The target is a glutaredoxin domain-containing protein from commelinids.

Target sequence: MARLLSNIVLKSLTGSSCSSTSMPTNKSSGISLQDIVRRDVKENPVFIYMKGLPDAPRCGFSALAVKVMQQYSVPIRARDILGDPKLKESVKAFTNWPTFPQIFIKGEFVGGSDIILSMHQKGELKNLLTDITRDDNQGGA

Starting nanobody, numbered sequentially along the chain: QVQLQESGGGLVQAGGSLRLSCAASGNTFGIFLMGWYRQAPGKEREFVAAINLGGDTRYADSVKGRFTISRDNAKNTVYLQMNSLKPEDTAVYYCASNGGLYWGQGTQVTVSS

Folding the sequences together gives this model.
Amino acid sequence: MARLLSNIVLKSLTGSSCSSTSMPTNKSSGISLQDIVRRDVKENPVFIYMKGLPDAPRCGFSALAVKVMQQYSVPIRARDILGDPKLKESVKAFTNWPTFPQIFIKGEFVGGSDIILSMHQKGELKNLLTDITRDDNQGGA
Amino acid sequence: QVQLQESGGGLVQAGGSLRLSCAASGNTFGIFLMGWYRQAPGKEREFVAAINLGGDTRYADSVKGRFTISRDNAKNTVYLQMNSLKPEDTAVYYCASNGGLYWGQGTQVTVSS
Repeated sequence: MARLLSNIVLKSLTGSSCSSTSMPTNKSSGISLQDIVRRDVKENPVFIYMKGLPDAPRCGFSALAVKVMQQYSVPIRARDILGDPKLKESVKAFTNWPTFPQIFIKGEFVGGSDIILSMHQKGELKNLLTDITRDDNQGGA
Repeated sequence: QVQLQESGGGLVQAGGSLRLSCAASGNTFGIFLMGWYRQAPGKEREFVAAINLGGDTRYADSVKGRFTISRDNAKNTVYLQMNSLKPEDTAVYYCASNGGLYWGQGTQVTVSS
């Protein structure tokens, strides 16, 4: 288990570099960004604020966080903070923490990619996620 | 569910020191990023300091250089060492998970001039 994730980490770090690429993030107007952040983390069992999106990460640390979380059968939601300085500042204000990615699990800011990888290697992340189930079977109606 | 209990508040002369403690119990997975906040009467609660699982720290500008946050993961306890205290530091100090999901009961710190 730890060897497989170490191989994933090595491939992610060698396969992509951290680059600051501005990508626009559109949102509906009419509600505050703090309310959006609070709703994101409250309503989604795993939520990631990252550089890029899970399908197209724009930084090696963000890619690592996604790849670690994707080892589990849990729903993952994310927002791209590149090119959205208002969202970026709102998330930093919400956690009082300056760096990304920021991974939230069950409403708690757990940490960045290094912390998530460490928890995964120790089996702690599996235990944290055990009561979270993938929702796609329930959504088939 | 995480429960947080603060201790160590009290009355101190300006220039003095206090050390606050915040003991966490229950589901300890809820103590990933911990912080200290404070609220003076009639004012909004404000951020003081935070510390993550790795020991990295952040401070409000108003306390930088005077306050030190630390943690003992074996005891599930977070500390705030407050030095060079000023009357403006007078407040109820709260330990909290960042994002505000869990809060302690608060401990009063009063700095007299």

All structures and binding outcomes here are computational predictions, not experimental measurements.

The first candidate, F32->N/S97->G/L101->I, is far less likely to bind, by the model, and cannot be placed reliably on the target. In the starting design, our template for now, F32 of CDR1 rests against target V110, M119 and L128, L101 of CDR3 meets target E108, and binder S97 has no lasting contact. A small polar amide is a poor match for a hydrophobic patch, so N32 is the natural suspect, though the swaps are not tested separately.

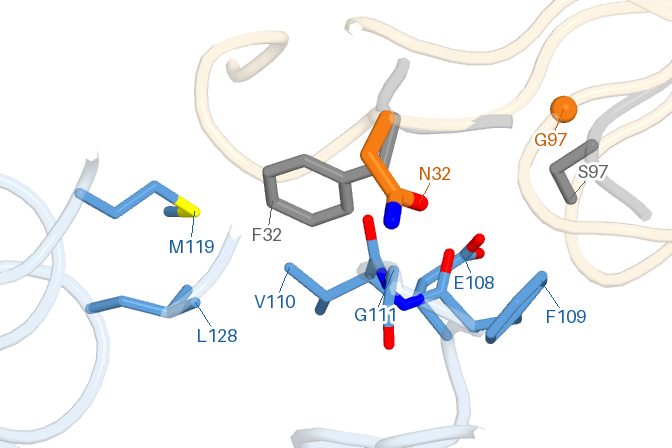
F32->N and S97->G overlaid on the template's pose near target V110, M119 and L128, with old side chains gray, new ones orange and target residues blue. Here and below, any dashes link polar atoms that lie close in one sampled model; the discussion ignores those that don't recur across predictions.

With L101->T/Y102->E, predicted affinity is about unchanged, and the template stays. Both original CDR3 residues lie against target E108. T101 keeps that contact and adds a hydrogen bond, while E102, which shares the charge of E108, loses touch with the target. The two effects may cancel.

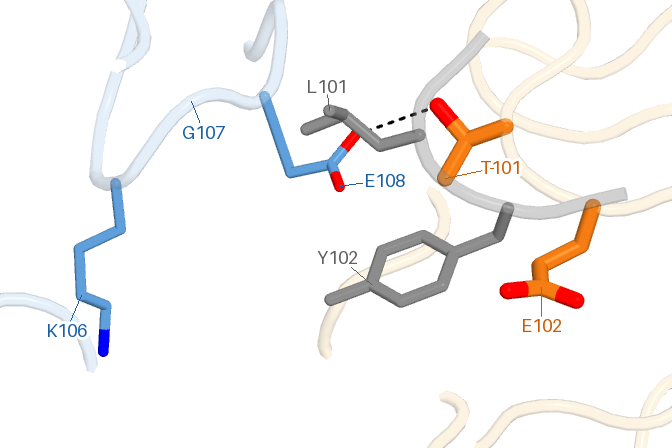
L101->T and Y102->E beside target K106, G107 and E108.

F29->Y/L33->V/R58->N brings a predicted gain and becomes the template. In CDR2, N58 keeps the arginine's contacts with target W97 and P98 and adds a hydrogen bond to the backbone of target N96. In CDR1, V33 stays on target F109 but draws back from W97, and Y29 gives up the phenylalanine's contacts with target N127 and L128. The short amide reaching the backbone is a plausible source of the gain, but the credit belongs to the set.

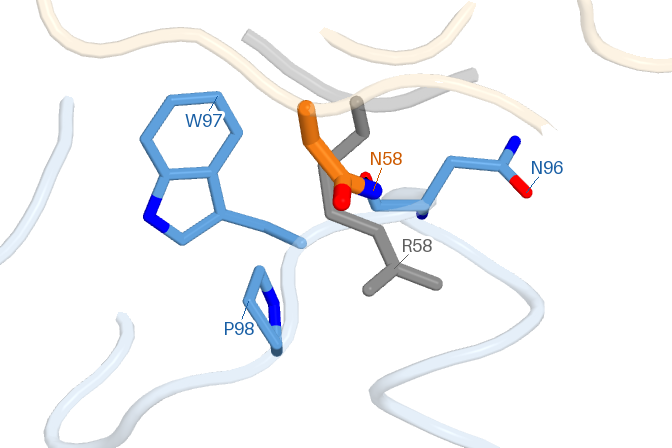
R58->N with target N96, W97 and P98.

The calculation strongly disfavors Y29->H/V33->M/G54->F and finds no dependable binding mode. In the template, Y29 has no stable partner, V33 sits on target F109, and G54 of CDR2 only grazes target I115. A longer chain at 33 or a ring in place of the glycine could crowd the interface, but we cannot tell which matters.

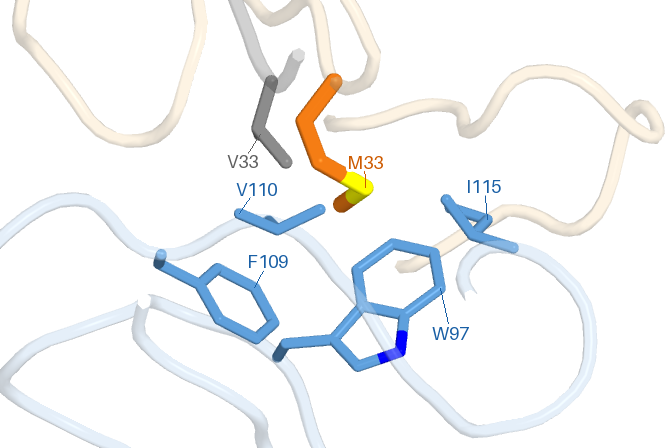
V33->M among target W97, F109, V110 and I115.

Y29->K/F32->L/T57->L gives a large predicted loss, again without a trustworthy placement. Y29 contributes little contact, and T57 of CDR2 just brushes target W97, so attention falls on F32. Leucine is still hydrophobic, but it may not cover target V110, M119 and L128 as a broad ring does.

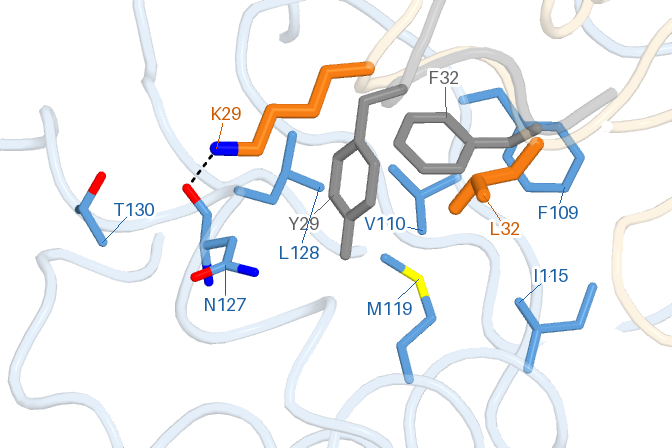
F32->L and Y29->K near target V110, M119, N127 and L128.

For F32->S/N58->V, predicted affinity is much lower and the binder's position is uncertain. Two contact sites change at once. Serine is probably too small and polar to replace the ring on the target's hydrophobic patch, and a valine side chain cannot make the hydrogen bond to the backbone of target N96.

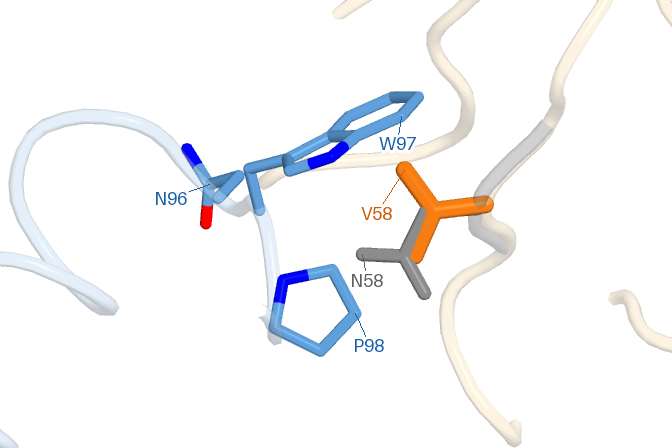
N58->V overlaid on the template's pose, with target N96, W97 and P98.

F32->P/N58->G is also heavily disfavored by the calculation, which settles on no clear complex. Proline removes the aromatic ring and constrains the CDR1 backbone, while glycine leaves no side chain to meet target N96, W97 and P98. Either could be enough to explain the result.

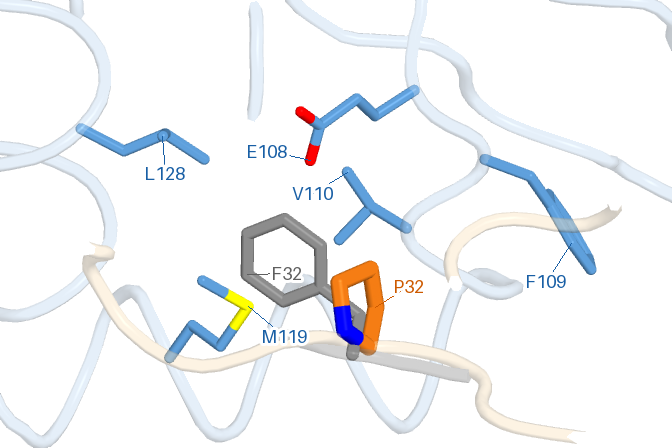
F32->P overlaid on the template's pose, facing target V110, M119 and L128.

Next comes Y29->K/N52->R, which the model finds much less likely to bind and cannot position with confidence. Y29 has no firm contact to lose, whereas N52 of CDR2 fits against target W97 and I115. A long, charged arginine probably suits that largely nonpolar spot poorly, although K29 may share the blame.

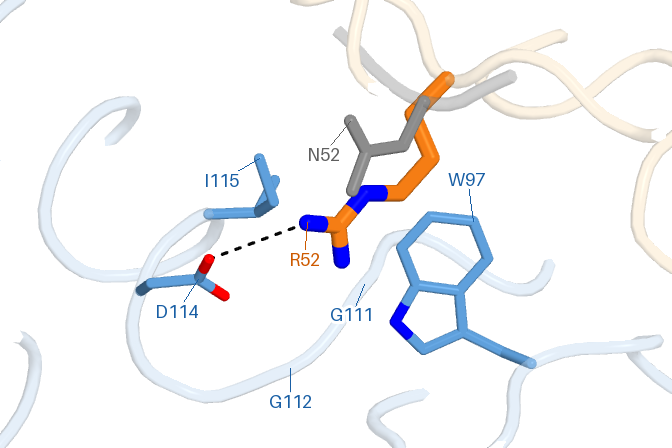
N52->R near target W97, D114 and I115.

G99->T raises predicted affinity and is carried forward. The CDR3 glycine hardly reaches target F94, but threonine lies against this helix residue. Elsewhere, binder F32, L53 and L101 loosen their contacts with target M119, I115 and E108, respectively. Since this is a single swap, the gain belongs to T99, probably because a small branched side chain fills space that glycine leaves empty.

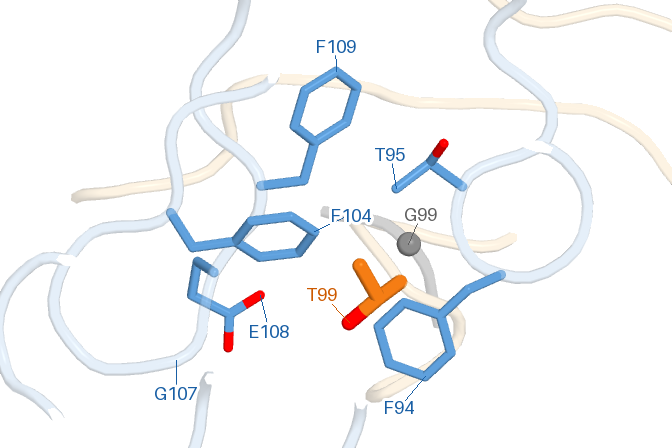
G99->T with target F94, T95, F104, E108 and F109.

D56->F produces a predicted loss. D56 of CDR2 lies on target W97, close to the like charge of target D114. Phenylalanine removes that repulsion and still touches W97, so the contacts do not explain the outcome. The template keeps D56.

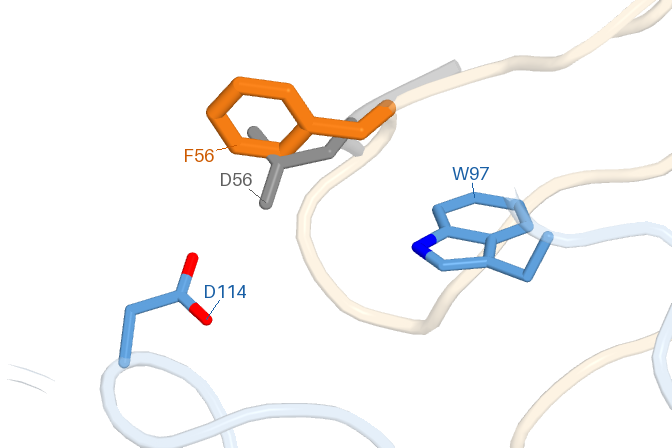
D56->F beside target W97 and D114.

The calculation favors N98->G/L101->N, and this candidate becomes the template. Where L101 only skims target E108, N101 lies against it and hydrogen bonds to both E108 and the backbone of target G107. Binder position 98 stays peripheral, shifting from near target E108 and F109 toward F94 and T95. Meanwhile, binder T99 gains target F104 and E108, and F32 recovers target M119. An amide suits this polar edge, and glycine may let CDR3 settle closer, but their contributions are not separated.

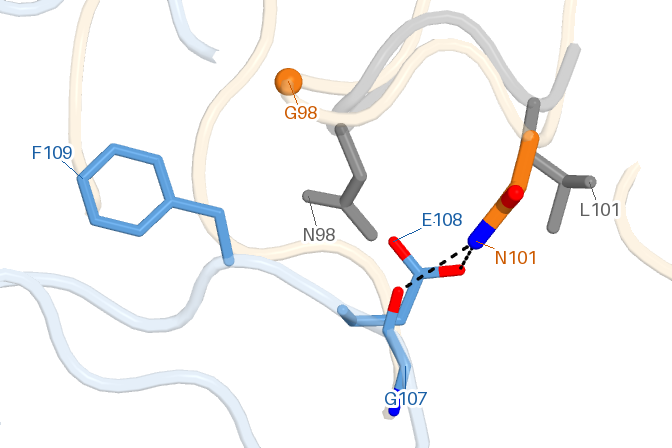
N98->G and L101->N alongside target G107, E108 and F109.

N52->M causes a steep drop in predicted affinity. Methionine keeps the asparagine's contact with target W97, loses target I115, and reaches target F109 and G111 instead. Reaching new residues is no guarantee of a better fit. Together with the arginine candidate, this lone swap suggests that position 52 needs a short side chain.

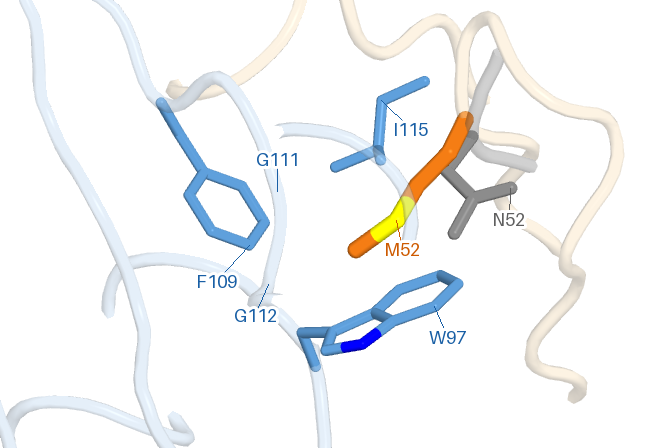
N52->M among target W97, F109, G111 and I115.

Y29->R/G30->Y/I51->A is less likely to bind, by the model. R29 leans on target L128, which Y29 only grazes. Y30 also reaches L128 and hydrogen bonds to target K106, where the glycine merely brushes target E108. Position 51 remains in faint contact with target W97. The added contacts leave the loss unexplained, though losing a flexible glycine or an isoleucine that normally supports the nanobody core could be costly.

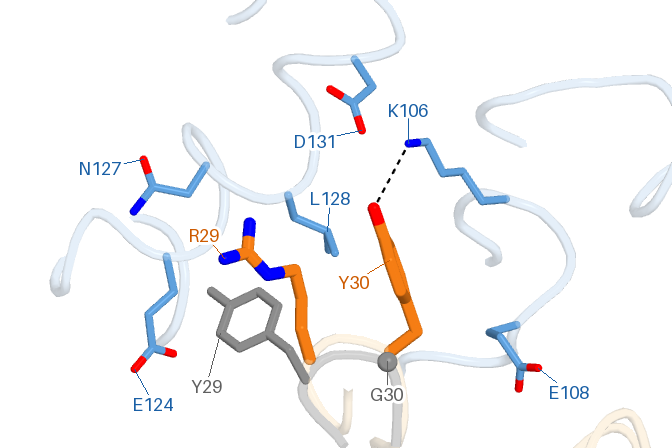
G30->Y and Y29->R near target K106, E108 and L128.

With V33->F/Y102->T, predicted affinity is lower. In the current template V33 touches both target W97 and F109, and F33 does the same, while T102 drops the tyrosine's faint contact with target E108. Binder Y29 and T99 pick up target L128 and T95, respectively, but F32 loses target E108, and T99 loses target F104 and its hydrogen bond to E108. The larger ring may be pushing neighboring residues out of place.

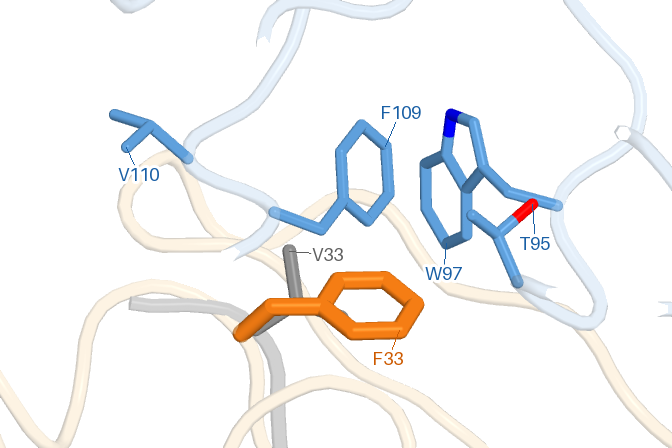
V33->F with target T95, W97, F109 and V110.

A large predicted loss follows V33->I/L53->F. I33 holds target F109 but loses W97. In CDR2, L53 lightly touches target I115 and M119, and F53 only skims I115. Binder Y29 gains contact with target L128 and a hydrogen bond to its backbone, yet both F32 and T99 come away from target E108. Extra bulk at either swapped position may shift the binder, trading central contacts for peripheral ones.

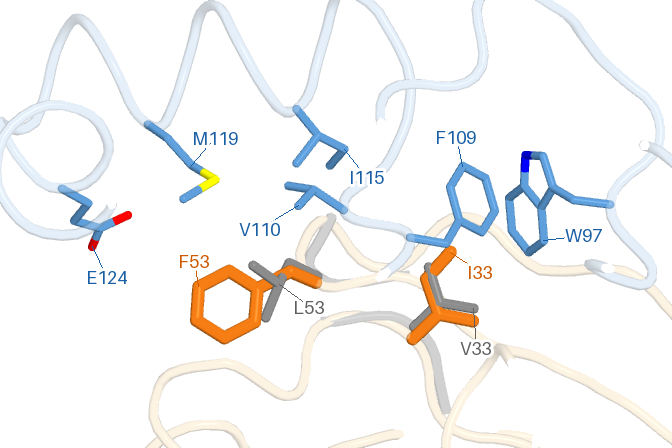
V33->I and L53->F near target W97, F109, I115 and M119.

The model rates N52->R/N101->H far less likely to bind and offers no reliable arrangement of the pair. Arginine again replaces the short residue against target W97 and I115. Histidine may also fail to reproduce the hydrogen bonds from N101 to target G107 and E108, but its own effect is not isolated.

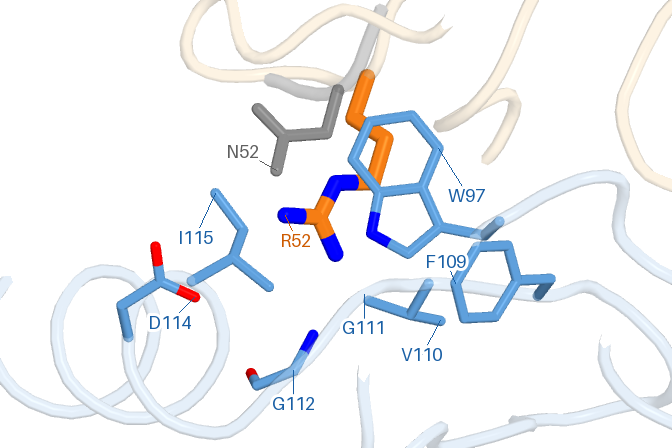
N52->R among target W97, F109, D114 and I115.

D56->G leaves predicted affinity essentially level, and the template is retained. Glycine removes the negative charge near target D114 but also gives up most of the contact with target W97, and these effects may balance. Neither this swap nor the earlier phenylalanine turns removal of the charge into a predicted gain.

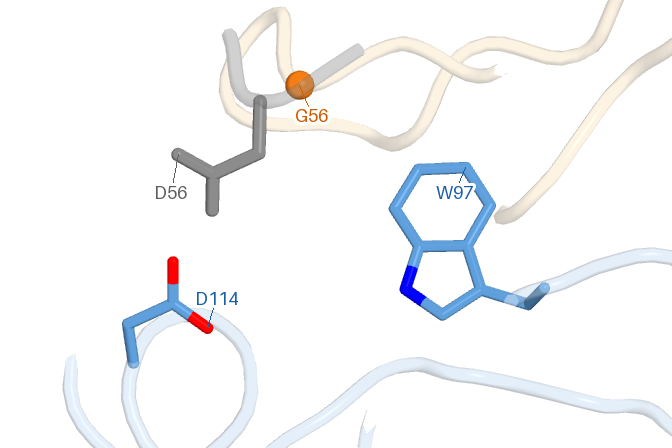
D56->G next to target W97 and D114.

Y29->S/V33->R is disfavored by the calculation. S29 loses the tyrosine's light touch on target L128. R33 keeps the valine's contacts with target W97 and F109 and adds a hydrogen bond to the backbone of target T95. Binder T99, however, moves onto T95 and loses target F104 and E108, including its hydrogen bond. As with F33, a larger residue here appears to unseat CDR3.

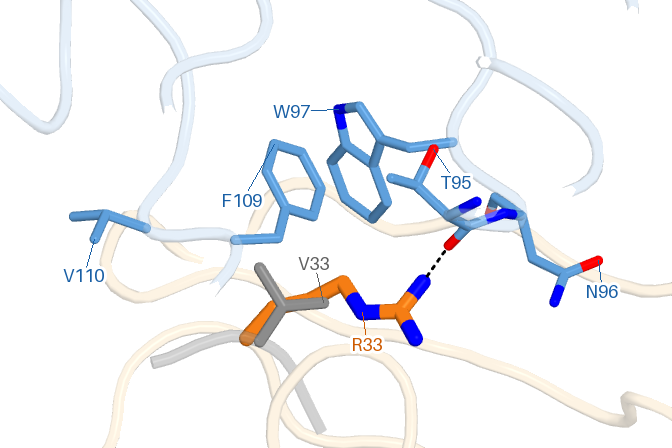
V33->R with target T95, N96, W97 and F109.

The best design is therefore the template carrying F29->Y/L33->V/R58->N/N98->G/G99->T/L101->N. Its predicted affinity is far higher than that of the starting nanobody, and its interface is modelled with confidence.

Final sequence: QVQLQESGGGLVQAGGSLRLSCAASGNTYGIFVMGWYRQAPGKEREFVAAINLGGDTNYADSVKGRFTISRDNAKNTVYLQMNSLKPEDTAVYYCASGTGNYWGQGTQVTVSS

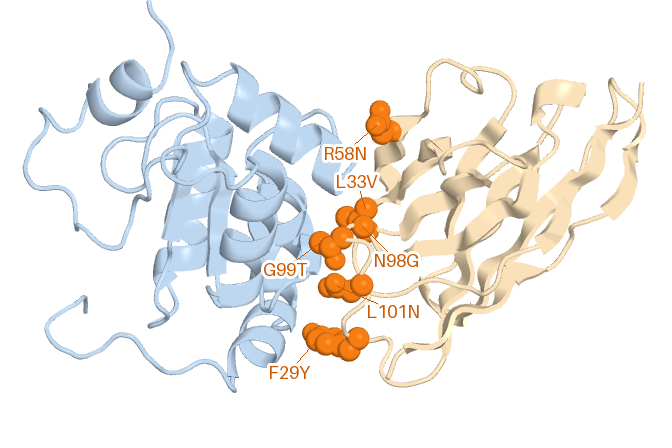
The whole final complex, with the target pale blue, the binder pale orange and side chains that differ from the start as orange spheres.

Against this target, the predictions favor an aromatic ring at binder position 32, covering target V110, M119 and L128. Every candidate that replaces F32 fares much worse, though always with other swaps present. Around target W97 they favor compact binder residues: V33, which also meets target F109, together with A50, N52 and N58, the last bonding to the backbone of target N96. Framework Y37 and F47, never varied, also hold N96. In CDR3 they favor small polar side chains, with T99 against target F94, F104 and F109 and bonded to E108, and N101 bonded to target G107 and E108.

The predictions argue against long side chains at binder position 52, a bulky ring at 56 and, less directly, anything larger than valine at 33. New contacts from binder positions 29 and 30 do not come with a predicted gain, and candidates that pull T99 away from target E108 are consistently disfavored.